# Refining a nanobody against a EutN/CcmL microcompartment protein

The nanobody covers a surface of strands and adjoining loops on a EutN/CcmL family microcompartment protein from Bacillota. All structures and outcomes here were computed, not measured in an assay.

Target: MKIARVVGTVVCVQKEAALQGIKLMVMQPLDAALRADGPLYIAADGTGQAGRGDTVVVVHKGDAPLAFARDGVPVDASIIGIVDESSIQQLLMASAMEG

Starting nanobody: QVQLVESGGGLVQAGGSLRLSCAASGRTENVVFVGWFRQAQGKEREFVATIIWGGGTTYYTNSVKGRFTISRDDATNTVYLQMNSLKPEDTAIYYCAALEVSDEVRPQLAEQYNYWGQGTQVTVSS

Predicted starting complex, target first:
Amino acid sequence: MKIARVVGTVVCVQKEAALQGIKLMVMQPLDAALRADGPLYIAADGTGQAGRGDTVVVVHKGDAPLAFARDGVPVDASIIGIVDESSIQQLLMASAMEG
Amino acid sequence: QVQLVESGGGLVQAGGSLRLSCAASGRTENVVFVGWFRQAQGKEREFVATIIWGGGTTYYTNSVKGRFTISRDDATNTVYLQMNSLKPEDTAIYYCAALEVSDEVRPQLAEQYNYWGQGTQVTVSS
Repeated sequence: MKIARVVGTVVCVQKEAALQGIKLMVMQPLDAALRADGPLYIAADGTGQAGRGDTVVVVHKGDAPLAFARDGVPVDASIIGIVDESSIQQLLMASAMEG
Repeated sequence: QVQLVESGGGLVQAGGSLRLSCAASGRTENVVFVGWFRQAQGKEREFVATIIWGGGTTYYTNSVKGRFTISRDDATNTVYLQMNSLKPEDTAIYYCAALEVSDEVRPQLAEQYNYWGQGTQVTVSS
């Protein structure tokens, strides 16, 4: 699991049946100190409630491939939770022990 | 700014292949997409393909799907467009373009792109 900030949304002009009702978000990856940690990427908003400025928990397809079992989702990452900054250290400690 | 330099265009016979390169330099931390547009003589500039700057996510116009592949090389900040099975209707000036993040990005629309290269000619003969 990774932490990121939502910095924008993506709108495609083509209709995608599998993407109906799914928002695509531009993500700034963050390190453990909540500093920018790499290039921007795209994630699907699995919560349906994420917005610009939110700090979110993201699952990348390589880290949890079963979370992407639904066909026709053309993204490699999904937002699975929105977090407040007060709980982020606890979340990062739990993720690091999983390794 | 962001500077974009295209290369790799040329003359090729139908059924042939070319690889276009787009080298990006300057301040790229806010770039979210780098892509290719093309303009045939007497026509408007049209979307071809784009890739998220961080890699992975790609979009293609329907007429090039399965024939063209866009990719990125992290080490050189270069985006490639591999063009296979070329047809005479692919003849155009190909432009590289970069899109900076905003509240809402529309990566298939030329007017969304902030920086443009000079273009490279691709000519496909029958």

Numbering is sequential along each chain, not an antibody scheme. Every change was made in the binder, on the best design so far, and judged against that design.

## Round 1: Y59->W/V105->M

Y59 in CDR2 touched target C12. V105 in CDR3 lay against target V10 and formed backbone hydrogen bonds with T9 and V11. For this variant, the predicted strength of binding grew, and both changes were kept.

W59 reached target V10, C12 and I42, while M105 kept the backbone bonds and shifted its packing to G8 and V26. Wider nonpolar contact may have outweighed the loss of binder G54's backbone bond to target L40, but neither change could be credited alone.

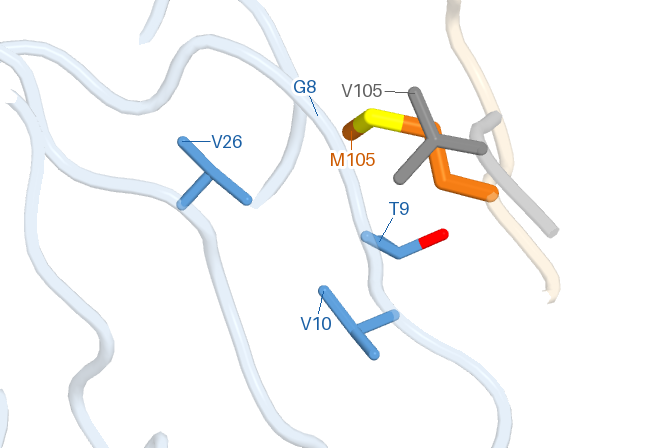
V105->M beside target G8, T9, V10 and V26, with the old side chain gray, the new one orange and the target blue. Dashes in these pictures mark polar contacts in a single prediction; the text counts only contacts that most of the models share.

## Round 2: I52->K

I52 in CDR2 rested on target L40, Y41 and I42. For I52->K, the model expected binding to fall sharply.

No reliable bound arrangement emerged. A long, charged side chain probably suited this hydrophobic patch poorly.

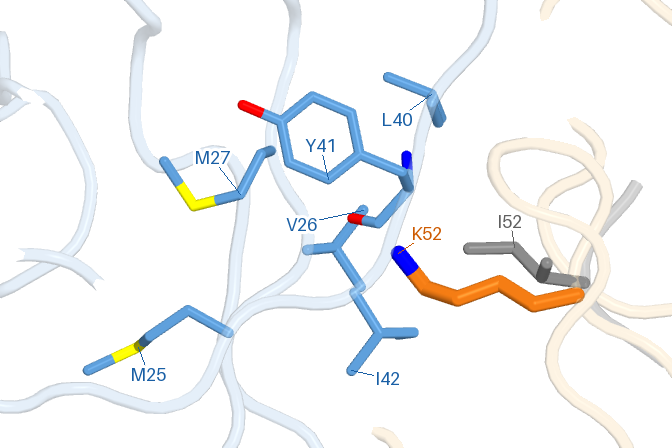
I52->K, laid onto the earlier design's pose, near target L40, Y41 and I42.

## Round 3: I52->S

The same isoleucine, against target L40, Y41 and I42, became serine. One would expect this variant to bind more tightly than the best design so far, and it was carried forward.

S52 only grazed target I42, but binder G54 regained its backbone bond to L40. A smaller side chain may have let CDR2 settle against the target.

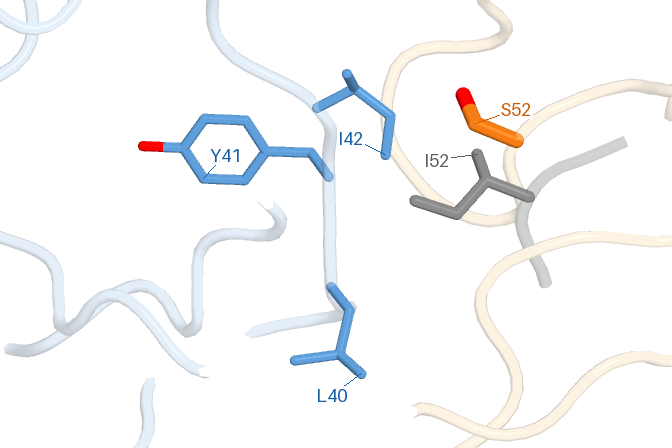
I52->S beside target L40, Y41 and I42.

## Round 4: V101->I/D103->L

In CDR3, V101 touched target V7 and L40, while D103 hydrogen-bonded to T9 and formed a salt bridge with R52. The pair's predicted binding strength shrank.

I101 added contact with target V26. L103 kept the bonds to T9 but could not pair with R52's charge, the likelier cost, although the changes were not separated.

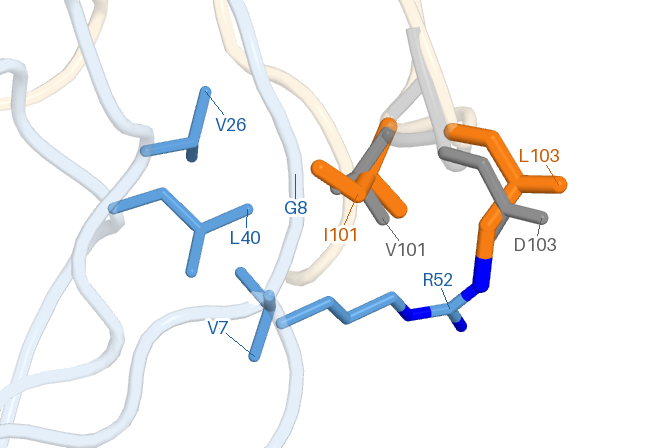
V101->I/D103->L among target V7, V26, L40 and R52.

## Round 5: W59->Y

W59, by now against target C12 and L24, reverted to tyrosine. The model expected binding to hold, and tryptophan stayed.

Y59 touched target P74 instead, and binder Q108 lost its hydrogen bond to the backbone of target V13. Either aromatic ring apparently found adequate packing here.

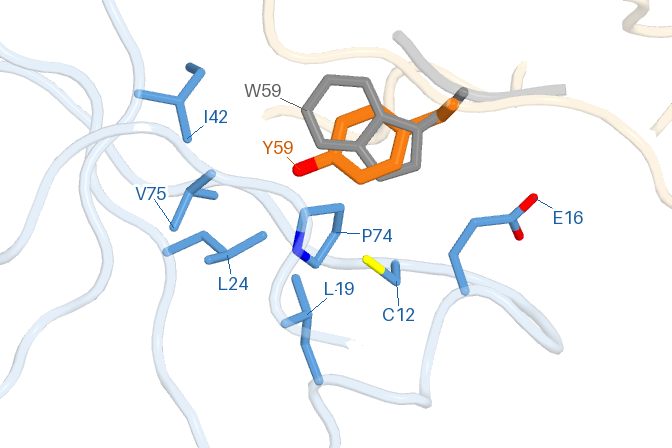
W59->Y near target C12, L24 and P74.

## Round 6: W59->E/D103->N

W59 lay on target C12 and L24, and D103 paired with target R52. One would expect this variant to bind more weakly than the best design so far.

E59 retained only target C12, and binder Q108's bond to V13 disappeared. N103, shaped like aspartate but neutral, kept the T9 bonds without the salt bridge. Losing the ring, the charge pair or both could explain the decline.

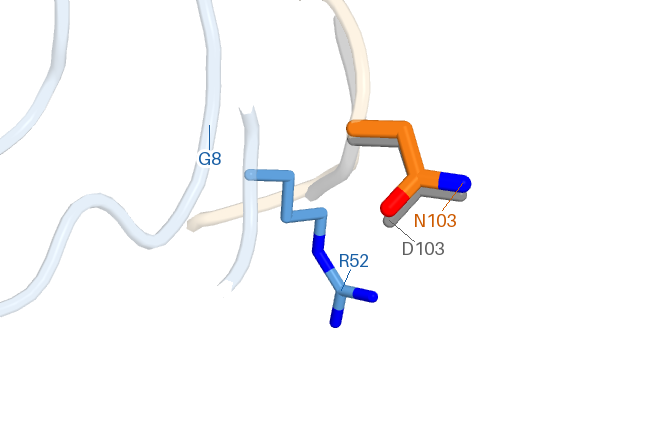
D103->N beside target G8 and R52.

## Round 7: M105->W

M105 touched target G8 and V26, with its backbone bonded to T9 and V11. For the tryptophan variant, computed binding strength dropped steeply.

W105 spread across target V7 through V10 and V26. However, binder V101 lost target V7 and L40, and binder D103 lost a hydrogen bond to T9. The bulky ring probably gained its contacts by displacing its neighbors.

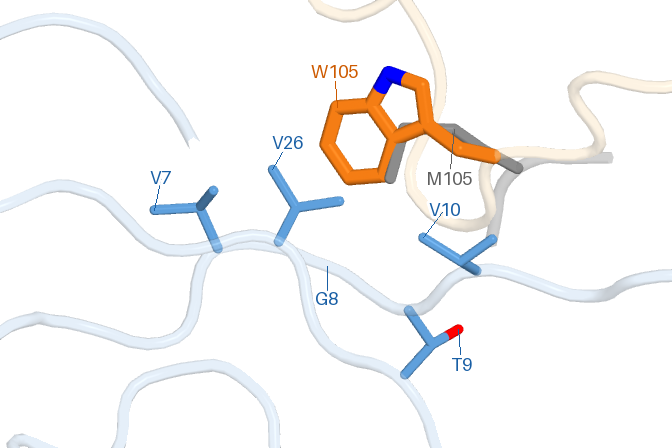
M105->W against target V7, G8, T9, V10 and V26.

## Round 8: D103->Y/R106->Y

D103 formed the salt bridge with target R52, and R106, also in CDR3, lay on target V11. The model expected binding to fall.

Both tyrosines preserved the old packing, but the salt bridge vanished. That again suggested a role for the acid, without clearing Y106.

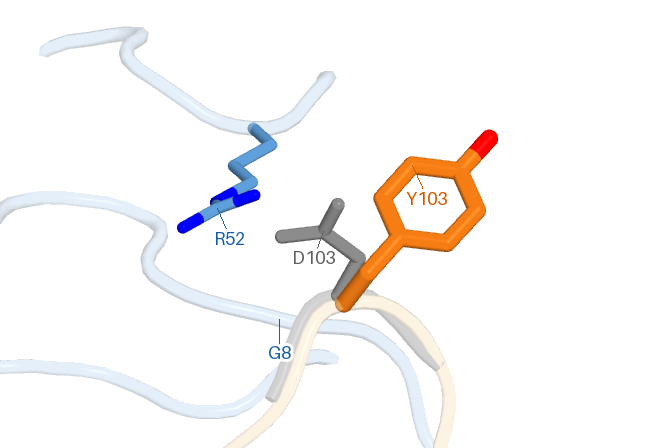
D103->Y beside target G8 and R52.

## Round 9: V32->L

V32 in CDR1 sat against target V26 and L40. One would expect the leucine variant to bind far more weakly than the best design so far.

L32 kept only target V26, while binder V101 lost target V7 and binder M105 lost G8. Leucine is hydrophobic too, so its extra length and different branching probably disturbed a close fit.

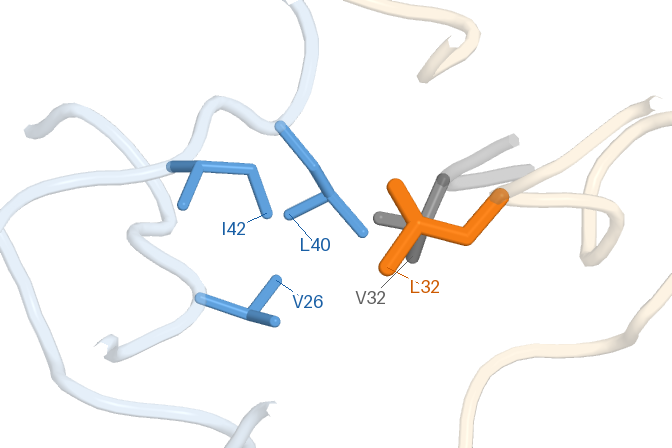
V32->L near target V26, L40 and I42.

## Round 10: S52->Y

S52 made only glancing contact with target I42. With tyrosine there, predicted binding strength shrank greatly.

Y52 lay against target Y41 and I42 and hydrogen-bonded to I42's backbone. Yet binder G54 lost its bond to target L40, and binder V101 and Q108 lost packing. As with lysine, a large residue here seemed to obstruct the fit.

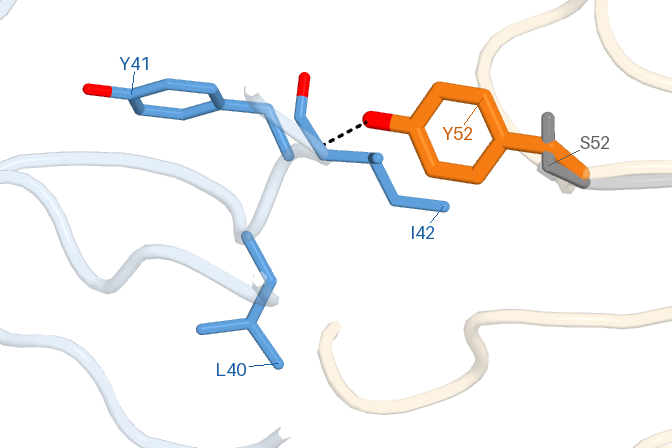
S52->Y near target L40, Y41 and I42, with the old binder laid onto the new pose.

## Round 11: G55->H/D103->R

G55 in CDR2 brushed target Y41, and D103 paired with target R52. For these changes, the model expected binding to decline.

H55 reached target D76, but binder G54's bond to L40 broke, and R103 placed a positive charge beside target R52. Repulsion, a shifted CDR2 or both may have outweighed the added packing.

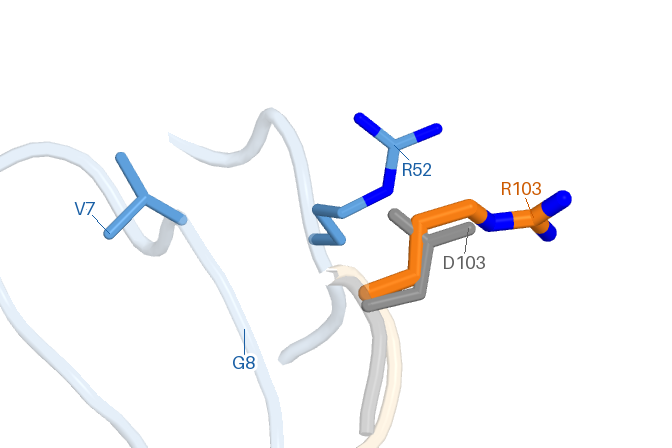
D103->R near target V7, G8 and R52.

## Round 12: M105->V

M105, against target G8 and V26, reverted to valine. One would expect this variant to bind more tightly, and it became the best design so far.

V105 kept the backbone bonds and returned to target V10, while binder V101 regained target V26. Valine's compact, strand-favoring shape probably suited the backbone pairing and left its neighbor room. Methionine may thus have contributed nothing to round 1's gain.

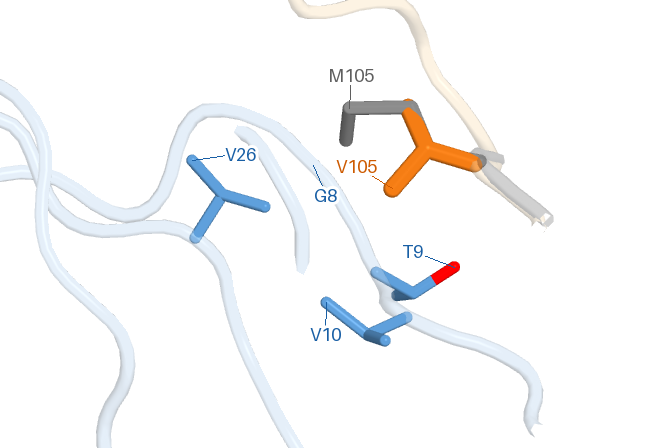
M105->V beside target G8, T9, V10 and V26.

## Round 13: L109->R

L109 in CDR3 touched target V13. For the arginine variant, predicted binding strength persisted, and leucine was retained.

R109 found no lasting partner. Binder Q108 lost its packing on target V13, while binder T57 gained target V75. The contacts at V13 were apparently dispensable or compensated.

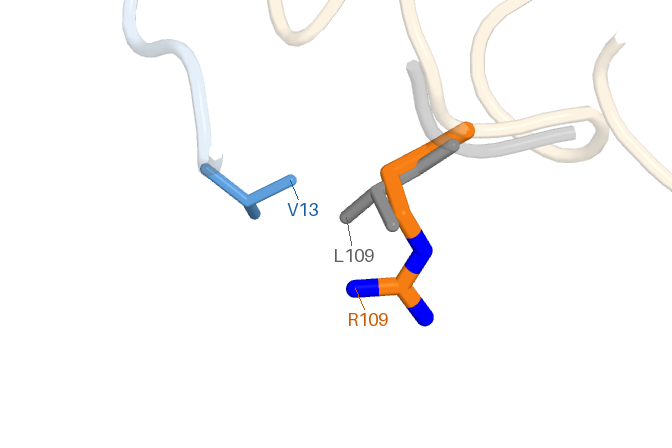
L109->R beside target V13.

## Round 14: V32->S/V105->W

V32 touched target V26 and L40, and V105 lay on target V10. The model expected binding to fall drastically.

The complex could not be modelled with confidence. Tryptophan at 105 had already been costly alone, so serine's share remained unknown.

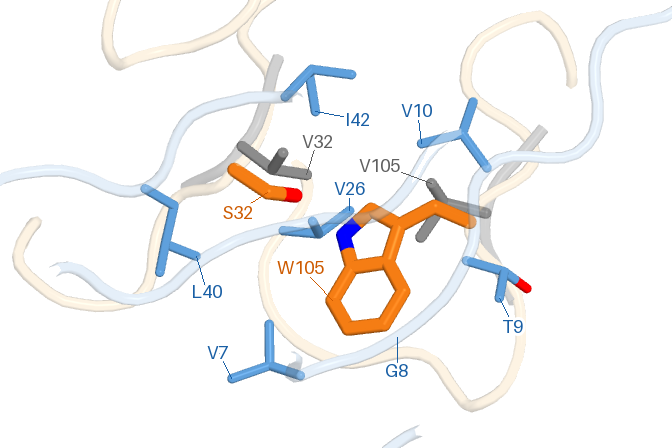
V32->S/V105->W near target V10, V26 and L40.

## Round 15: E29->S/R106->T

E29 in CDR1 skimmed target L40, and R106 lay on target V11. One would expect this variant to bind about as tightly as the best design so far, which stayed in place.

S29 remained marginal. T106 kept the packing and added a hydrogen bond to target V11's backbone, while binder Q108 lost its bond to V13. These effects may have cancelled.

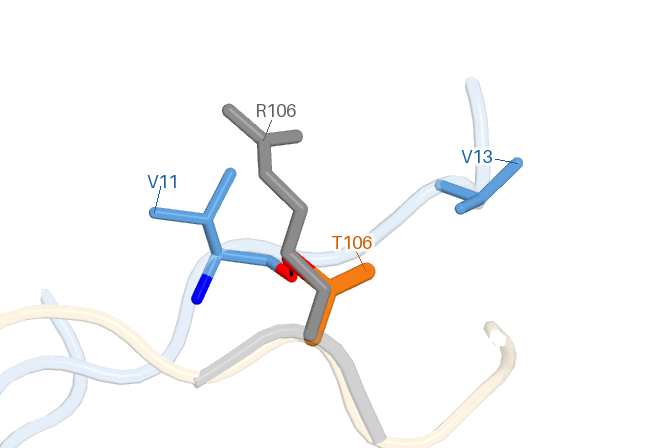
R106->T beside target V11 and V13.

## Round 16: V32->E/D103->S

V32 rested on target V26 and L40, while D103 engaged target T9 and R52. The pair's computed binding strength collapsed.

No dependable pose was found. The changes brought a charge to a hydrophobic site and removed the salt bridge's acid, and either could have contributed.

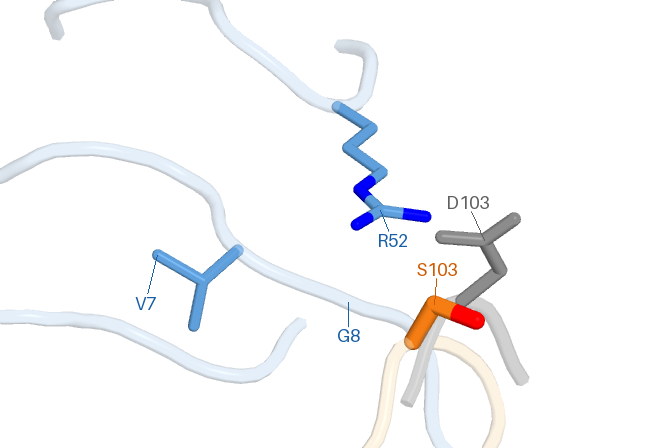
D103->S near target V7, G8 and R52.

## The best design overall

The round 12 design was best, with a confidently modelled interface and predicted binding far stronger than the start's. It differed from the start only by I52->S/Y59->W.

Final nanobody: QVQLVESGGGLVQAGGSLRLSCAASGRTENVVFVGWFRQAQGKEREFVATISWGGGTTWYTNSVKGRFTISRDDATNTVYLQMNSLKPEDTAIYYCAALEVSDEVRPQLAEQYNYWGQGTQVTVSS

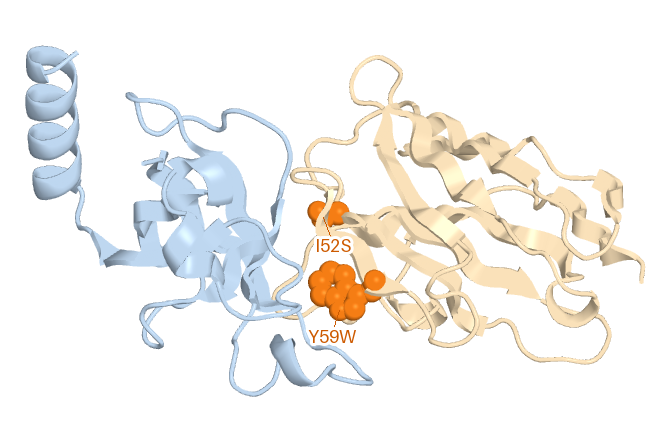
The final complex, with the target pale blue, the binder pale orange and the side chains at 52 and 59 as orange spheres.

## What this target wants from a binder

The predictions favor a CDR3 whose backbone pairs with target T9 and V11 through binder positions 103 and 105. Valine suited 105 best, ahead of methionine and far ahead of tryptophan. Aspartate at 103 complemented target R52. Every variant lacking it fared worse, though each also carried a second change.

On the hydrophobic patch around target V26 and L40, the predictions favor valine at binder 32, where even leucine was costly, with binder V101 packing alongside. In CDR2, they favor a small residue at 52, which seems to leave room for binder G54 to bond with target L40, and an aromatic ring at 59, near target C12. Binder positions 29, 106 and 109 tolerated the smaller or more polar residues tried in rounds 13 and 15.

They argue against bulk at 32, 52 and 105, charge against the hydrophobic patch, and loss of the acid facing target R52. Extra contacts from one large side chain did not appear to repay those it cost its neighbors.